Client: The target is mannosyl-3-phosphoglycerate phosphatase from Vibrio, possibly just one domain of it: MLNRNQLPIIFTDLDGTLLDHDDYSAKPVEGLLKELKQAQIDVIPNTSKTFAELIELRTKLGLTCSFVIENGAAVYFPMSSFPEQPRDCVAKGEYWVKYFSLPRPHWQALLEKASLDFNGLFRAFYQMTTSELCKLTGLTYDNAMKANQRECGEPVYWLGDDVQKVAFIQHLEKQGAQVLQGGRFLHISDHNDKGQAMLWLLEQYQIDMPNQSMVSIALGDSQNDVAMLERAGIAVRIASKHHDKPILERTEGVIDSQAFGPRGWDQEIRALLSNHLLHSS

The starting design is a 64-residue minibinder: DDDFAPFDEDMKEAVEAFEKRQIGDEGYEAFKAQFTEEEFQAIQRNHFRQRFGPDWRDKLRALR

Where does it sit?

Consultant: Mainly along the target's stretch from K98 to K113, with D88 and V90 on one flank and Q175, D190 and Q196 also in contact. The binder's third helix supplies many of the contacts, joined by its first two helices and its loops. Every structure and effect here is computed, from comparisons of predicted interfaces, and none is measured.

Client: Is the Q22H variant a poorer binder than the starting design?

Consultant: Yes, it is predicted to be poorer. Q22, in the binder's first helix, hydrogen bonds to the target's Q175 and, through its backbone, to K113. Histidine only rests against Q175, and binder R51 also loses its bond to the Q175 backbone. The stiff ring may fit this spot less well.

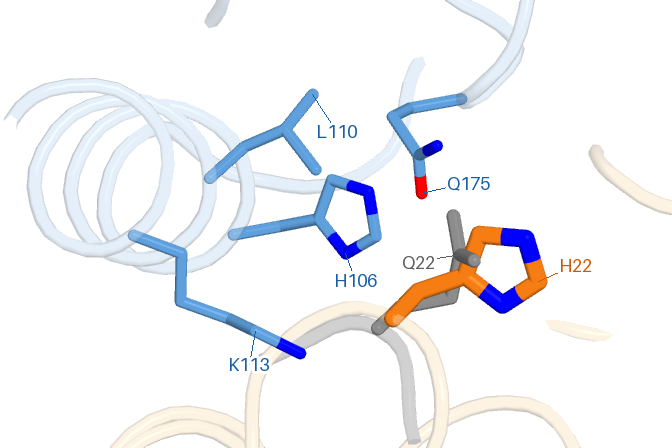
Q22H beside target H106, L110, K113 and Q175, with the old side chain gray, the new one orange and target residues blue. In every panel, a dashed line is a polar contact in that particular model; some don't hold up in repeat predictions, and the text doesn't count them.

Client: Weaker or stronger: the binder with N46K?

Consultant: Much weaker, by prediction. N46, in the third helix, hydrogen bonds to the target's K98 and the backbone of Y99. With lysine, the binder cannot be placed reliably. A long, positive side chain facing the positive K98 is a plausible cause.

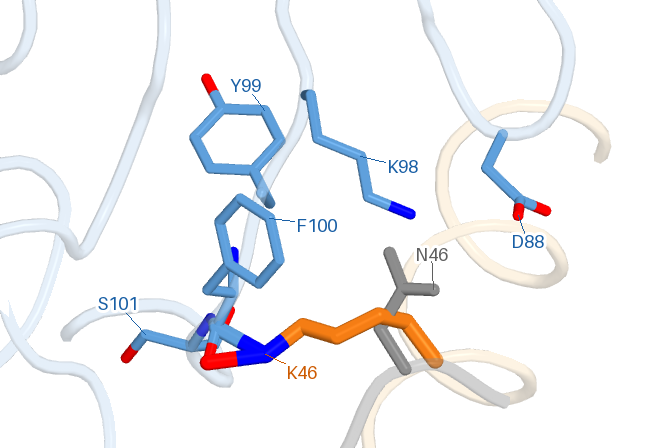
N46K with target D88, K98, Y99, F100 and S101.

Client: Assuming a variant with Q34A and H47F were built, would it beat the starting design?

Consultant: Probably not; it is expected to fall far short. Q34, in the second helix, leans on the target's P105, while H47, in the third, touches L102 and hydrogen bonds to D190. The variant's placement is uncertain. Phenylalanine cannot make that bond, which suggests a reason, but the two swaps are not separated.

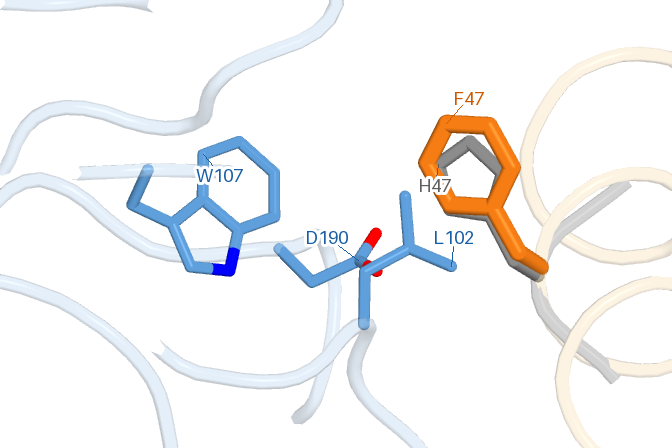
H47F, with the variant laid onto the earlier design's pose, near target L102, W107 and D190.

Client: Does the E19N variant retain, exceed or fall short of the starting design's binding?

Consultant: It retains it, in the prediction. E19, in the first helix, hydrogen bonds to the target's H106, which the shorter asparagine hardly reaches. Binder R51's bond to Q175 goes too, so neither bond seems essential. The starting design remains the best design so far.

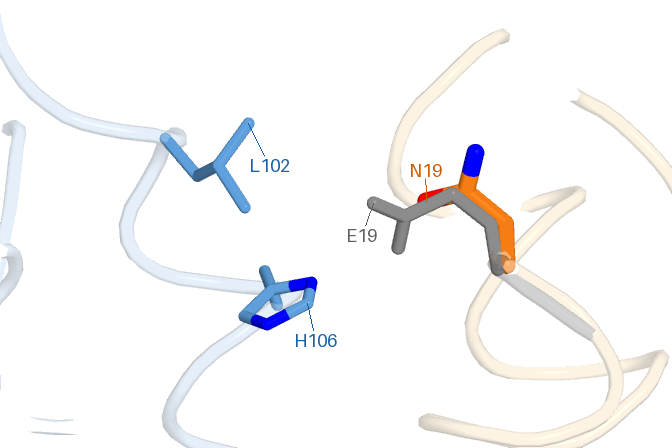
E19N near target L102 and H106.

Client: Does Q22S together with Q44L raise, lower or preserve binding?

Consultant: It raises predicted binding, making this the best design so far. Serine gives up Q22's bonds and just grazes the target's L110, K113 and Q175. Position 44, in the third helix, skims L102 as either glutamine or leucine. Binder F31 gains contact with H106, while R51 loses its Q175 bond. These contacts don't clearly explain the gain, and neither swap can take the credit alone. Losing Q22's bonds is evidently not enough to explain the histidine result.

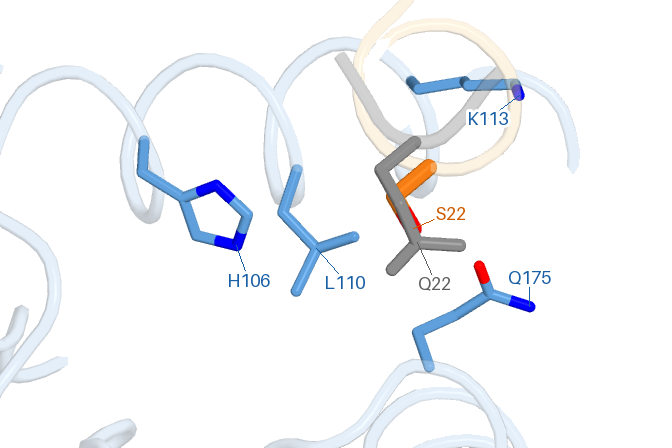
Q22S with target H106, L110, K113 and Q175.

Client: What's your verdict on F35L: a help, a hindrance or neither?

Consultant: A predicted help, so it is carried forward. This residue, in the loop before the third helix, lies against the target's P103 as either side chain. With leucine, binder E38 hydrogen bonds to Q85, L44 settles against L102 and N46 against D88. Binder F31 leaves L102, and R49 loses both a salt bridge to D88 and its closeness to the like-charged K98. The smaller hydrophobic residue may let the third helix seat better.

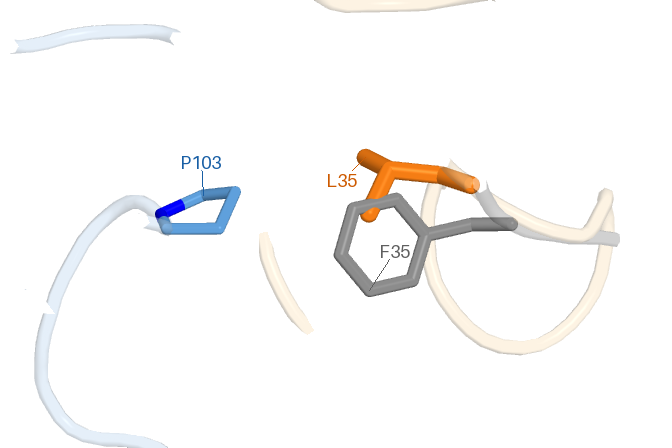
F35L beside target P103.

Client: Is the I23D variant a poorer binder than the best design so far?

Consultant: Yes, far poorer in the prediction. I23, in the first helix, covers the target's A109 and L110. Aspartate holds no lasting contact, and the binder shifts. Its F18 and Y28 find new contacts, but E19 and F31 let go of H106, and Q34 of P105. This nonpolar patch probably rejects a charge that would have to shed its water to sit there.

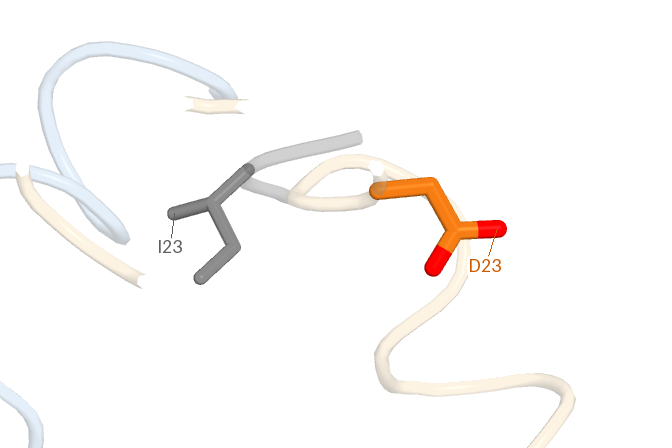
I23D, with the old binder laid onto the new pose and no target residue close enough to be drawn.

Client: Weaker or stronger with E19R?

Consultant: Weaker, as modelled. Arginine still hydrogen bonds to the target's H106, so the cost may lie elsewhere. Binder H47 loses its bond to D190 and L44 comes off L102, while I43 gains P103 and R49 returns between D88 and K98. The longer, oppositely charged side chain may unsettle the fit.

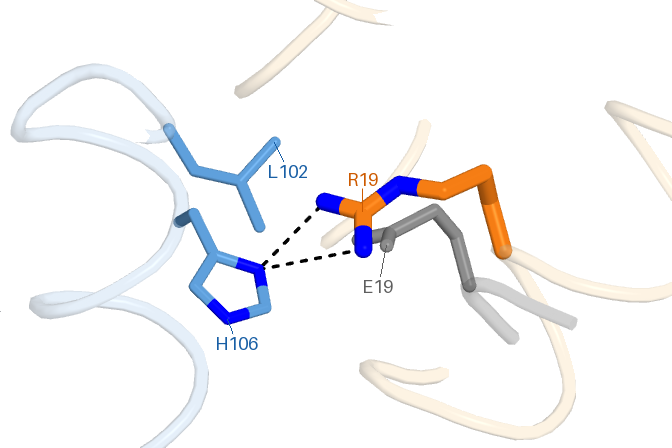
E19R near target L102 and H106.

Client: If the L44N variant were built, would it beat the best design so far?

Consultant: Probably not; they are predicted to be even. Asparagine only brushes the target's L102, where leucine sits snugly. Binder F31 regains L102, perhaps making up the difference, and R49 is again near D88 and K98. Leucine stays, though position 44 seems not to need a hydrophobic side chain.

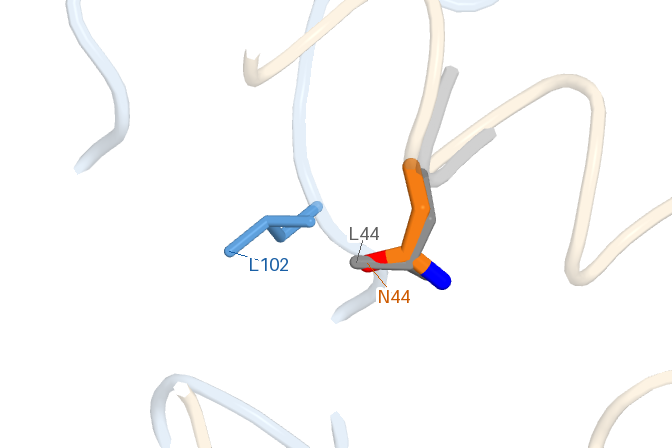
L44N beside target L102.

Client: Does F4Y with E19R retain, exceed or fall short of the best design so far?

Consultant: Its predicted binding falls short. Tyrosine, in the binder's opening loop, lies against the target's R87 and D88 just as phenylalanine does. R19 bonds to H106, and the H47 bond to D190 and L44 contact with L102 vanish again. This resembles E19R alone, so the added hydroxyl brings no evident rescue.

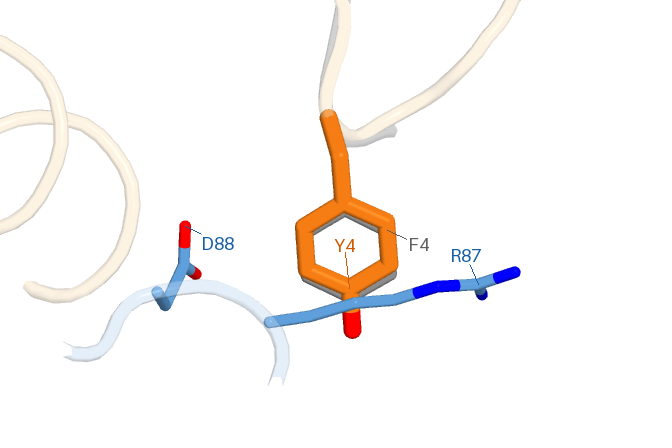
F4Y with target R87 and D88.

Client: Does N46T raise, lower or preserve binding?

Consultant: It raises it, by prediction, and gives the new best design so far. At this stage N46 touches the target's D88 and K98, and hydrogen bonds to K98 and the backbones of D88 and Y99. Threonine keeps only the K98 bond but adds contact with F100. Its hydroxyl and methyl plausibly suit this mixed polar and aromatic spot. Together with the lysine result, that points to a compact, uncharged side chain.

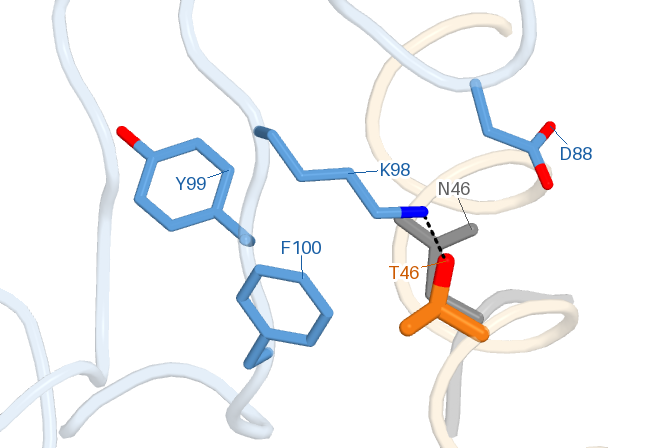
N46T with target D88, K98, Y99 and F100.

Client: And E38R: help, hindrance or neither?

Consultant: A hindrance to predicted binding. E38, early in the third helix, hydrogen bonds to the target's Q85 and touches V90. Arginine keeps the bond but leaves V90, and binder L35 comes off P103. Its greater length or reversed charge may disturb the neighboring packing.

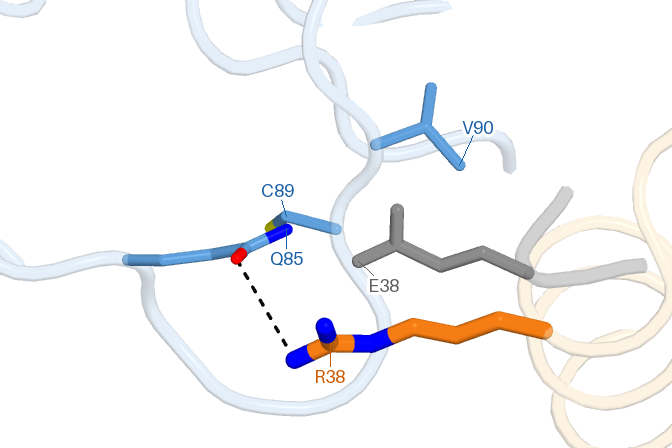
E38R with target Q85, C89 and V90.

Client: Is the variant with S22A and E39Y a poorer binder than the best design so far?

Consultant: Yes, it is expected to be poorer. Alanine, like serine, makes only glancing contact around the target's L110, K113 and Q175. At position 39, in the third helix, tyrosine keeps glutamate's contact with V90 and adds Y99, while binder I43 gains P103. The added contacts don't explain the decline, and either swap could be responsible.

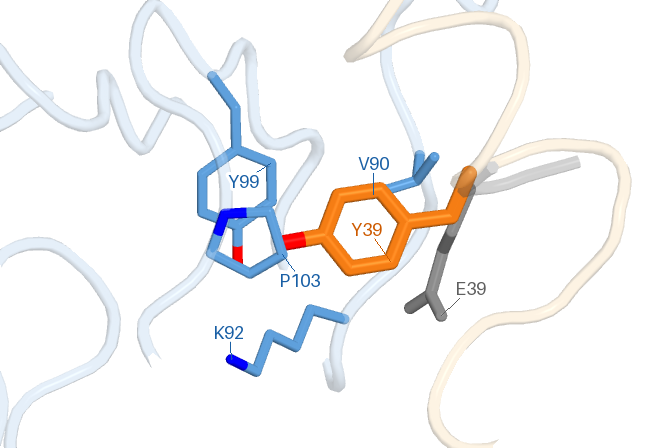
E39Y with target V90, K92, Y99 and P103.

Client: Weaker or stronger with I23L and E38V?

Consultant: Neither, as computed, so they are not kept. Leucine preserves the contact with the target's A109 and L110 and adds H106, and binder S22 gains a hydrogen bond to Q175. Valine gives up both Q85 and V90. The swaps may each be harmless or may offset one another, but leucine, unlike aspartate, does cover the nonpolar patch.

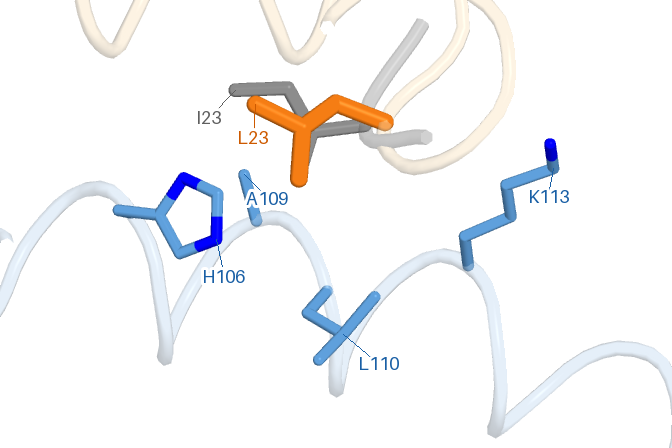
I23L with target H106, A109, L110 and K113.

Client: Would an R51L variant, if built, beat the best design so far?

Consultant: Probably not; the prediction has them level. R51, in the third helix, by now only skirts the target's Q175 and G176, and leucine makes no consistent contact. Binder D2 gains a salt bridge to R87. There seems to be little to lose at position 51, and arginine stays.

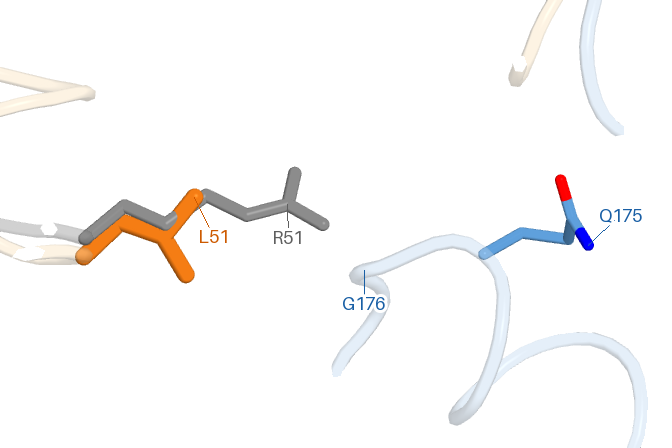
R51L near target Q175 and G176.

Client: Does E19R with F31I retain, exceed or fall short of the best design so far?

Consultant: It falls short in predicted binding. This time R19 has no stable hold on the target. In the second helix, isoleucine keeps F31's contacts with the target's P103 and H106 and adds P105, but binder L35 leaves P103, and E38 leaves Q85 and V90. E19R is unfavorable alone in an earlier design, so F31I cannot be singled out for blame.

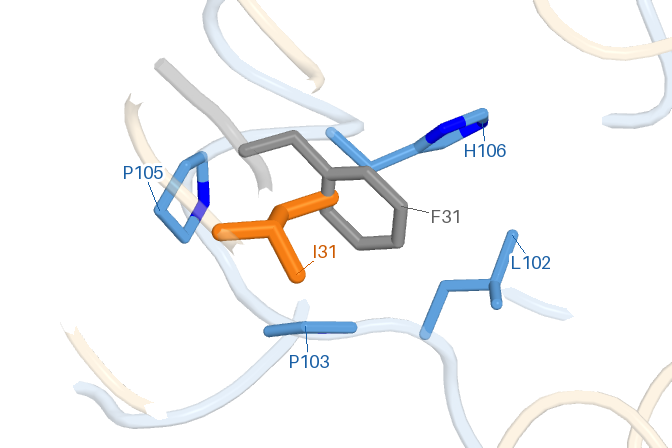
F31I with target L102, P103, P105 and H106.

Client: Does A42P raise, lower or preserve binding?

Consultant: It preserves predicted binding, and alanine stays. A42, in the third helix, sits against the target's D88. Proline keeps that contact and adds V90, while binder E38 loses Q85 and V90. Proline often strains a helix, but here any cost seems small or balanced by the new contact.

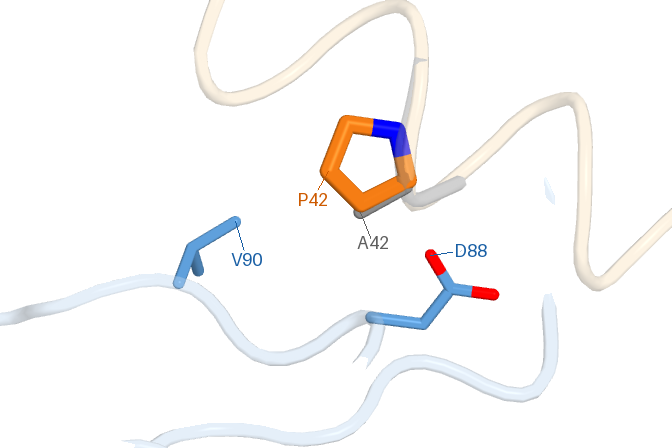
A42P with target D88 and V90.

Client: Which design is best overall?

Consultant: The one carrying Q22S, F35L, Q44L and N46T. It is predicted to bind far better than the start, with a confidently modelled interface, though real binding is unknown. Its sequence is: DDDFAPFDEDMKEAVEAFEKRSIGDEGYEAFKAQLTEEEFQAILRTHFRQRFGPDWRDKLRALR

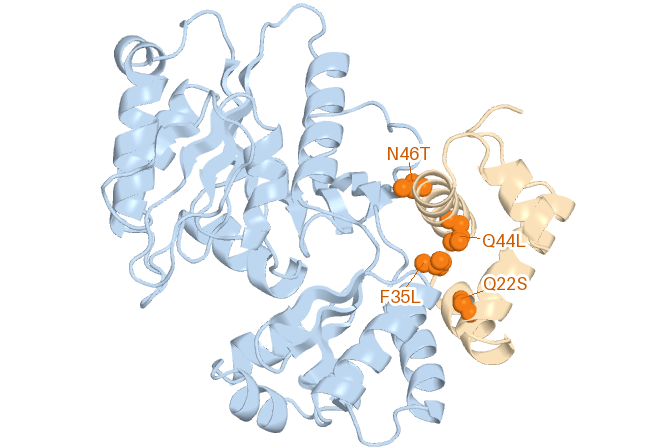
The whole final complex, with the target pale blue, the binder pale orange and the side chains that differ from the start as orange spheres.

Client: So what does this target want from a binder?

Consultant: The predictions favor hydrophobic cover along the target's Y99 to L110: isoleucine or perhaps leucine at binder position 23, and leucine over phenylalanine at 35, supported by F31 and I43. They favor a small, neutral hydrogen bonder at 46, where threonine meets the target's K98 and F100.

The best design also pairs binder H47 with target D190, R45 with D88, and Q50 with Q196 and the F100 backbone, though no variant changes any of these alone. Serine suits binder position 22, at least alongside L44, while 42, 44 and 51 tolerate the alternatives tried.

The predictions argue against aspartate at 23, lysine at 46, arginine at 19 or 38, histidine at 22, and the pairs Q34A with H47F and S22A with E39Y. They favor side chains that fit their patch without disturbing their neighbors, even at the price of a hydrogen bond.